Student: The target is the Letm1 RBD domain of yeast mitochondrial YLH47: KLENLRNTRKLMSEIIKNNKSHFKPNNISEEQKALFNRFYTHVRATGVPESRQQLIEVARLFTDDTVLDNVTRPYLIALAKYMNLQPFGTDVMLRYRIRYKMLELKKDDLSIYYEDAEQLSLSELKTACASRGIRSVDVEPSVLYSNLRLWLNMRLKDKIPSTLLIMATAYNYGNVQSKESLYDALCDVLIGIPD

The starting minibinder is: SRREERRRFMAIAAELVRELIRRAEGSPEKQSALRELLALFERAEREGGLSPEFRRSFDSFLFRIWKDGLLSDEELRLFDRALEALFRAMFRPD

A model of the two together, with the target as the first chain:
Amino acid sequence: KLENLRNTRKLMSEIIKNNKSHFKPNNISEEQKALFNRFYTHVRATGVPESRQQLIEVARLFTDDTVLDNVTRPYLIALAKYMNLQPFGTDVMLRYRIRYKMLELKKDDLSIYYEDAEQLSLSELKTACASRGIRSVDVEPSVLYSNLRLWLNMRLKDKIPSTLLIMATAYNYGNVQSKESLYDALCDVLIGIPD
Amino acid sequence: SRREERRRFMAIAAELVRELIRRAEGSPEKQSALRELLALFERAEREGGLSPEFRRSFDSFLFRIWKDGLLSDEELRLFDRALEALFRAMFRPD
């Protein structure tokens, strides 16, 4: 069963990586538009953001609603499957079910964060990683903890929207003990894959 | 205000479900299912949020709509508008 979920997630990761739809923030001020354009231009020229803080500020321009409203149905289905949800319903139903799953994860994030993730057993640590789509098979416990802690910081301290964080996690699925951070994957998700 | 916005969107959601009920005249089974939905929406408004009990009941209702083909394509569009209104009432933008 875990093997089937792992295989499904690998397939869904490829769908997410190959998404050519760009995410553009909407309902933002002219100053915020300039922030996004400066980020986009710099990353296209150099391959990296000017700073991690710039990346975080750009990510905060998005909401889960605007991200989910702007993806096609095949992408919604892939995201649902990645989150281990049965992929039924209209686009609106799928967006609702994904948003609800993310709300449940945020409650779990808060619980783990305030109880200190170091207190988790290995079994609990693997479950927490698996629930978030973080690779948990054939991964050293210290790496599991480090990856989960990074997720928690990005979600709770950096306040990165849940959909973007899930997409960045899916983008990196299969990378074991890579020096590439989840922040690098987030940057790639935000700028999209050029034709 | 936030409280006024939530009340407004809940009212929109409920009215759209009532319209679905009116359109289901002649189908007691469909009307009964839609009245259950309306009761769920009213309960969510009273409780001020989306409880685990609401989630389970609502997910079951969504699966029934989809698997059993309870609503026509046109009715599904109206239902989706009700769901969007509920979504705005109960979920904050990030």

Where do they meet?

Tutor: Binder helices 3 and 4 cover a target loop carrying F88 and T90, and the following helix, including M93, Y96, R97 and Y100. All structures and effects here come from a model's predictions and scoring, with nothing measured.

Student: What does swapping L to Q at position 62 and K to F at position 67 do?

Tutor: The predicted effect is positive, making this mutant the parent. On helix 3, Q62 keeps leucine's packing against target F88, M93 and Y96 and adds a hydrogen bond to R97. F67 reaches target F88, where lysine had no steady partner. Either swap could be responsible.

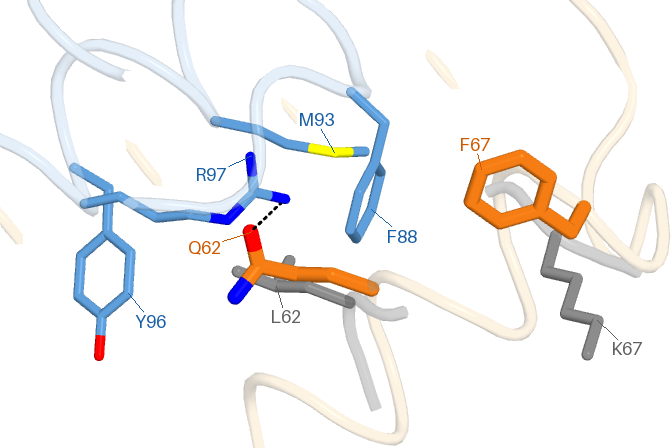
L to Q at position 62 and K to F at position 67 (old gray, new orange), with target F88, M93, Y96 and R97 (blue). In every panel, a dashed line is a polar contact in that particular model; the discussion ignores those that don't recur across predictions.

Student: And L to M at position 50, with I to E at position 65?

Tutor: That comes out far behind in the prediction. L50 lay against target Y100 and I65 against M93, but the mutant cannot be placed reliably. A charge facing methionine may be costly.

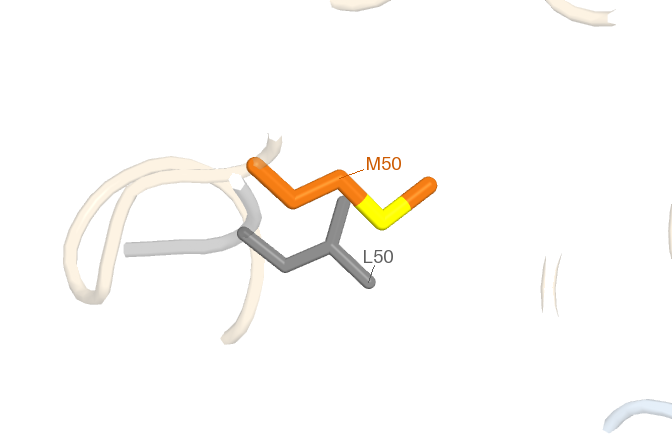
L to M at position 50, with the old binder overlaid on the new pose.

Student: F to L at position 54, F to Y at position 67 and F to E at position 91?

Tutor: They are predicted to be neutral, so the parent stays. Position 54 contributes little contact either way, and Y67 still meets target F88. E91 gives up packing on target Y96, R99 and Y100, but the pose shifts and binder E84 pairs with R99, perhaps compensating.

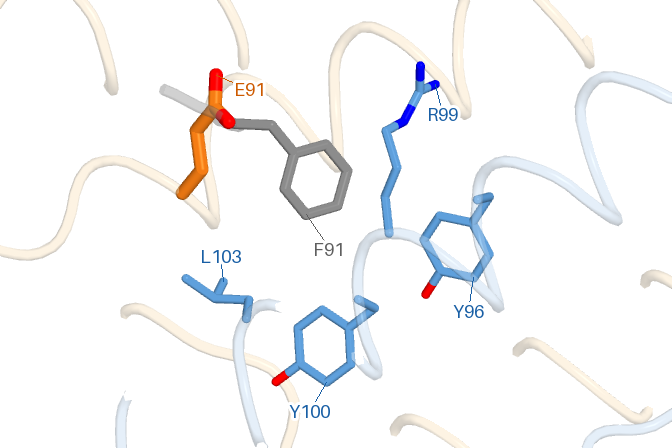
F to E at position 91, with target Y96, R99, Y100 and L103.

Student: R to F at position 55, plus Q to F at position 62?

Tutor: This is predicted to diminish binding greatly. F55 adds target Y96 to arginine's Y100 contact, but F62 loses target F88, Y96 and the R97 hydrogen bond. Extra hydrophobic bulk apparently cannot replace fit.

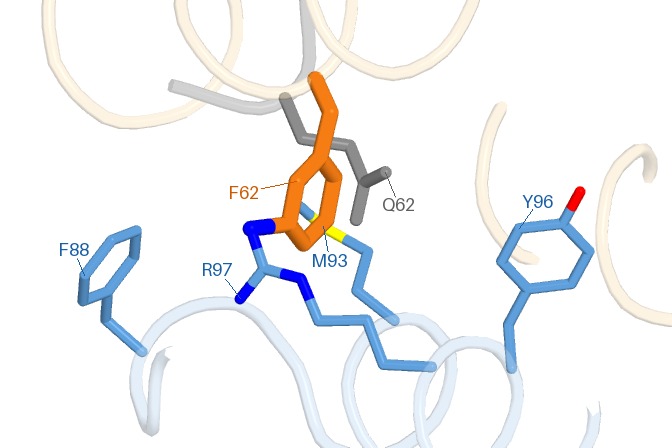
Q to F at position 62, with target F88, M93, Y96 and R97.

Student: F to W at position 58 and L to H at position 76?

Tutor: The mutant is inferior by the score. Position 58 moves from target Y96 to Y100, while H76, on helix 4, only grazes target T90, where leucine packed.

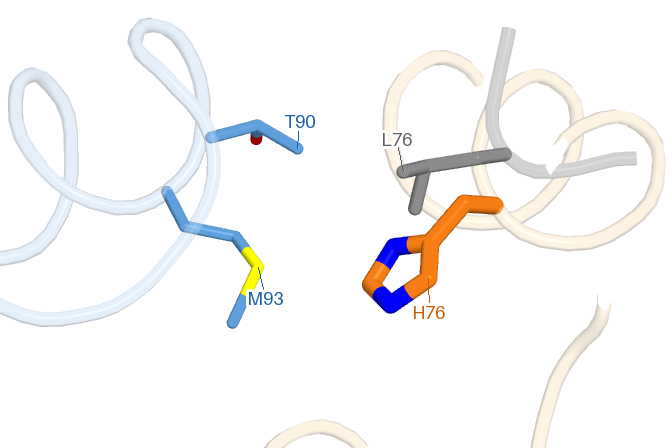
L to H at position 76, with target T90 and M93.

Student: R to H at position 55 and D to M at position 59?

Tutor: These are predicted to boost binding, and both join the parent. H55 retains target Y100 while adding packing and a hydrogen bond with Y96. Aspartate hardly reached the target, whereas M59 lies against its F88 and R97, plausibly helped by a longer, nonpolar side chain.

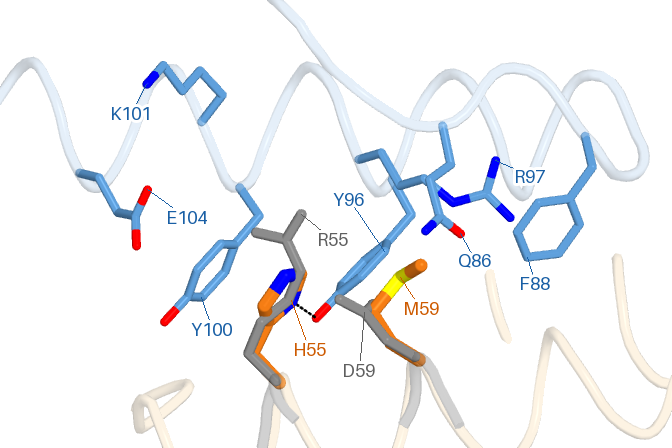
R to H at position 55 and D to M at position 59, with target F88, Y96, R97 and Y100.

Student: Q to L at position 62, with W to F at position 66?

Tutor: The predicted effect is strongly negative. Leucine cannot hydrogen-bond to target R97, and the smaller ring at 66 keeps target F88 and G89 but misses T90.

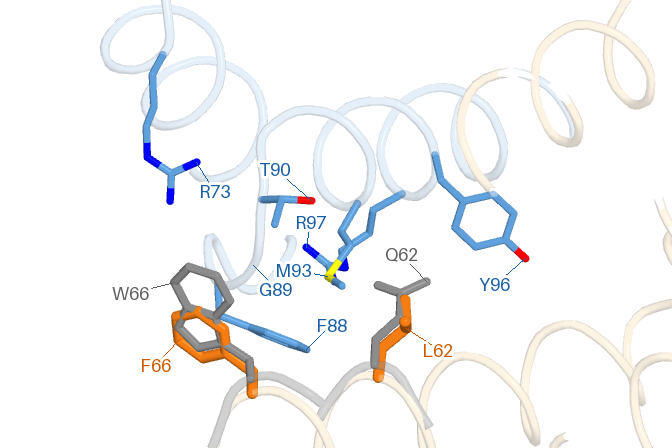
Q to L at position 62 and W to F at position 66, with target F88, T90 and R97.

Student: H to R at position 55, M to D at position 59 and W to V at position 66?

Tutor: This comes out behind in the prediction. The reversions surrender the H55 and M59 gains, although R55 forms a salt bridge with target E104. V66 trades target G89 and T90 for M93, but its own effect cannot be separated.

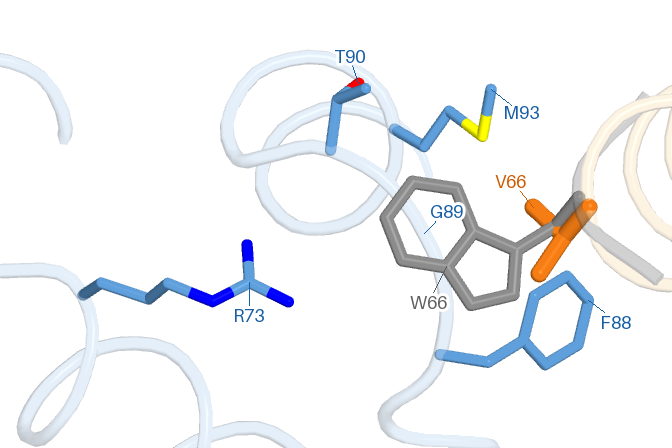
W to V at position 66, with target F88, G89, T90 and M93.

Student: L to V at position 50, Q to M at position 62 and D to N at position 80?

Tutor: Together they are predicted to be deleterious. V50 still meets target Y100, and N80 preserves the hydrogen bond to target T90. The visible difference is M62, which gains target Y96 but drops the R97 bond.

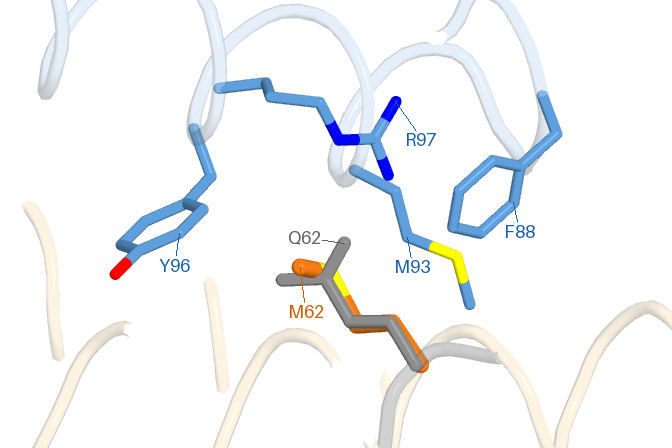
Q to M at position 62, with target F88, M93, Y96 and R97.

Student: H to L at position 55, W to F at position 66 and F to E at position 67?

Tutor: By the score this is far inferior, and no dependable pose emerges. Leucine cannot make histidine's bond to target Y96, and both rings that covered target F88 are altered, one to a charge that probably suits it poorly.

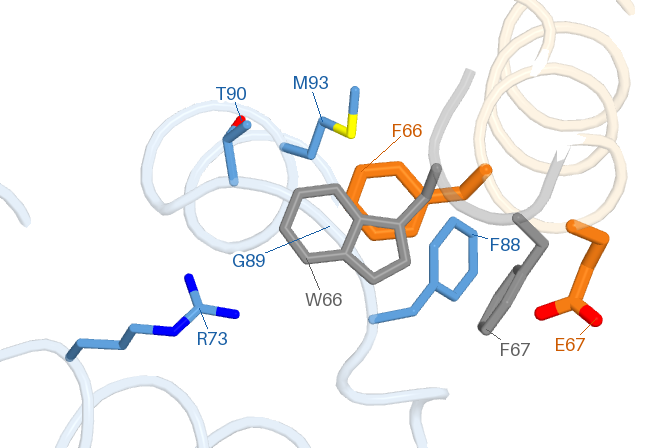
W to F at position 66 and F to E at position 67, with target F88, G89 and T90.

Student: M to D at position 59, Q to M at position 62 and F to E at position 87?

Tutor: The predicted effect is negative. D59 gains a salt bridge to target R97, but M62 loses its bond there, and both leave target F88. On helix 4, E87 bonds to the target's Y96 backbone while abandoning V92 and R95.

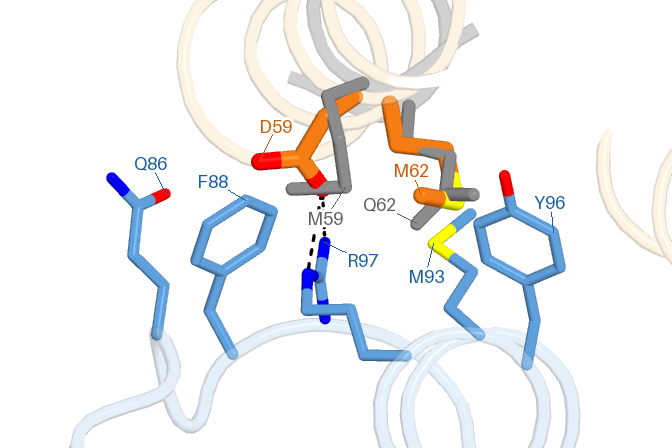
Q to M at position 62 and M to D at position 59, with target F88 and R97.

Student: P to W at position 52, H to I at position 55 and I to F at position 65?

Tutor: The prediction puts this far behind. W52, like proline, only brushes the target. I55 loses target Y96, and F65 loses target M93 despite being larger.

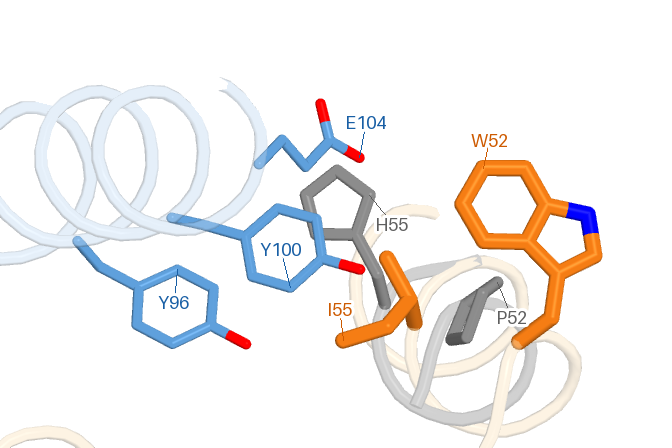
H to I at position 55 and P to W at position 52, with target Y96, Y100 and E104.

Student: H to W at position 55 and F to K at position 87?

Tutor: These are predicted to diminish binding. W55 spreads over target Y96, R97 and Y100 without histidine's hydrogen bond. K87 keeps only target Y96, and binder E84 loses its salt bridge to target R95.

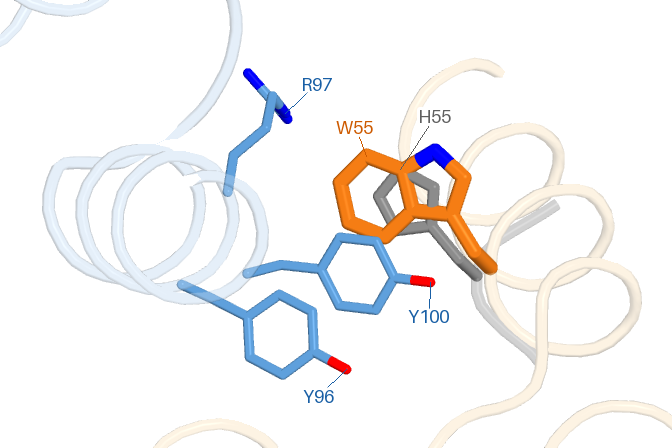
H to W at position 55, with target Y96, R97 and Y100.

Student: What about H to W at position 55 with F to Y at position 87?

Tutor: That is also inferior by the score. W55 bonds to target Y100 instead of Y96, and Y87 leaves target V92 and R95 to bond with R99. The shared tryptophan is a suspect, though never tested alone.

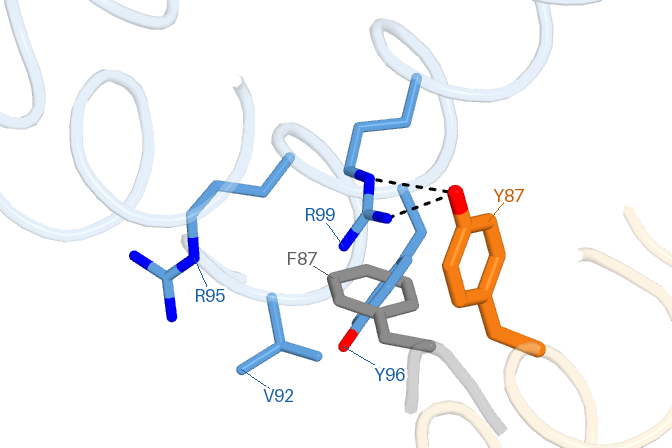
F to Y at position 87, with target V92, R95, Y96 and R99.

Student: L to V at position 50, Q to M at position 62 and F to Q at position 87?

Tutor: It comes out level in the prediction and is not kept. V50 holds target Y100, and M62 again lacks the R97 bond. Q87 hydrogen-bonds to target R99 and the backbone of V92 and Y96. Compared with the earlier V50 and M62 mutant, either Q87 compensates or N80 carried a cost.

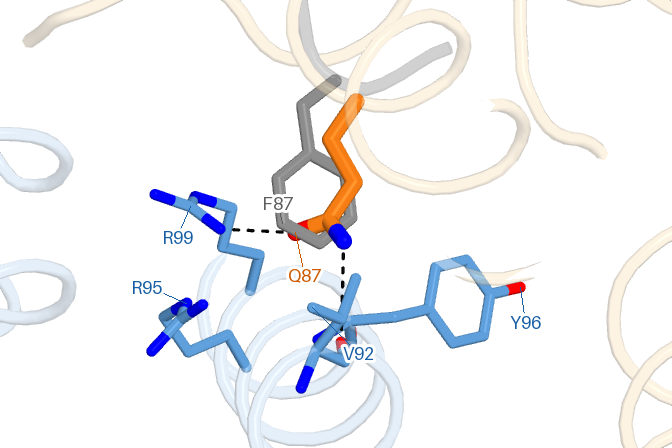
F to Q at position 87, with target V92, R95, Y96 and R99.

Student: H to G at position 55 and F to W at position 87?

Tutor: The pair is predicted to be deleterious. Glycine has no side chain to offer target Y96. W87 reaches target D65, R99 and L103, possibly crowding binder F91, which loses target Y96, R99 and Y100.

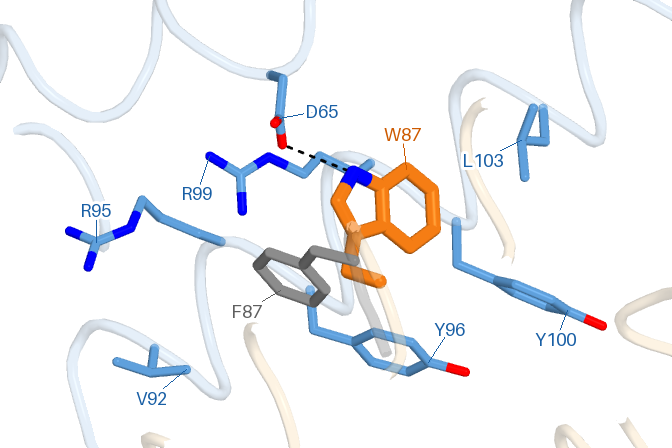
F to W at position 87, with target D65, Y96, R99 and L103.

Student: M to E at position 59 and F to H at position 67?

Tutor: The predicted effect is slightly negative. Both positions lose their packing on target F88, and a new salt bridge from E59 to target R97 may soften that loss.

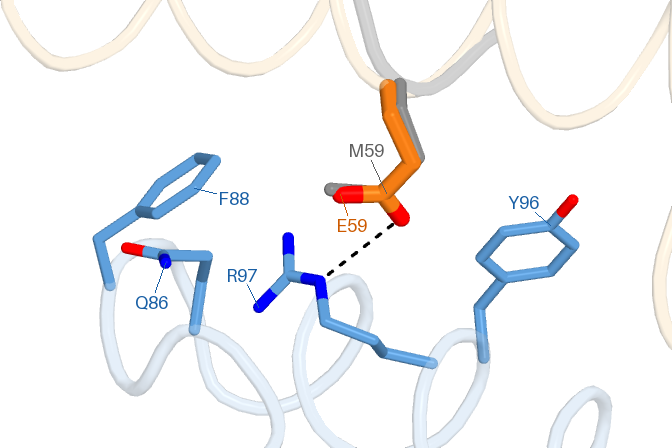
M to E at position 59, with target F88 and R97.

Student: W to F at position 66 and D to I at position 80?

Tutor: This falls behind in the prediction. Both lose target T90, including aspartate's hydrogen bond, and binder L76 lets go of it too, suggesting that this threonine is a useful anchor.

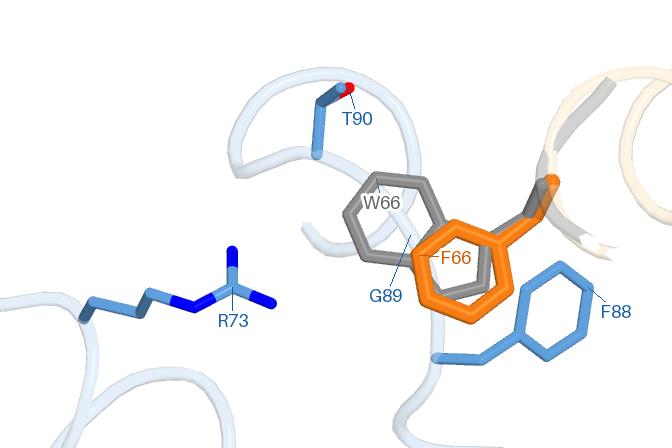
W to F at position 66, with target F88, G89 and T90.

Student: F to R at position 63, F to I at position 87 and P to E at position 93?

Tutor: This mutant is superior by the score and becomes the parent. R63 keeps target F88 and adds a hydrogen bond to Q86, while I87 retains target R95 and Y96. In the binder's tail, where proline had no steady partner, E93 meets target T63, bonds to the D64 backbone and pairs with R99, despite nearby acidic D64 and D65. No swap can be credited alone.

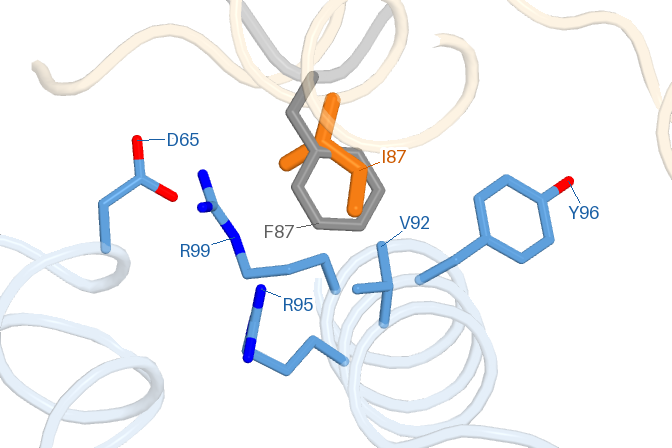
F to I at position 87, with target V92, R95 and Y96.

Student: Which design is best overall?

Tutor: This parent, far ahead of the start in the prediction, carrying H55, M59, Q62, R63, F67, I87 and E93: SRREERRRFMAIAAELVRELIRRAEGSPEKQSALRELLALFERAEREGGLSPEFHRSFMSFQRRIWFDGLLSDEELRLFDRALEALIRAMFRED

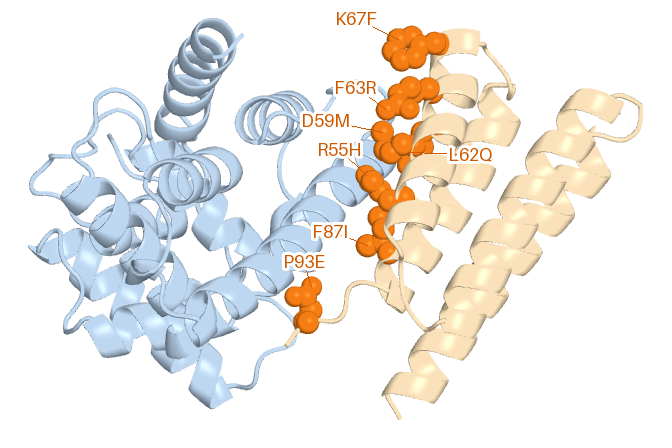
The final complex, target pale blue and binder pale orange, with changed side chains as orange spheres.

Student: So what does this target want?

Tutor: The predictions favor hydrophobic packing with well-placed hydrogen bonds, though grouped swaps leave individual roles inferred. Target F88 suits nonpolar M59 and aromatic W66 and F67, while target M93 takes hydrophobic I65, F79 and L83. Binder H55, F58 and F91 cover target Y96. The favored polar links run from binder H55 to Y96, Q62 to R97, R63 to Q86, D80 to T90 and E93 to R99. Binder position 87 accommodates isoleucine, phenylalanine or perhaps glutamine.

The predictions argue against shrinking W66, replacing H55, making position 62 purely hydrophobic, or putting acids at binder positions 59, 65 and 67.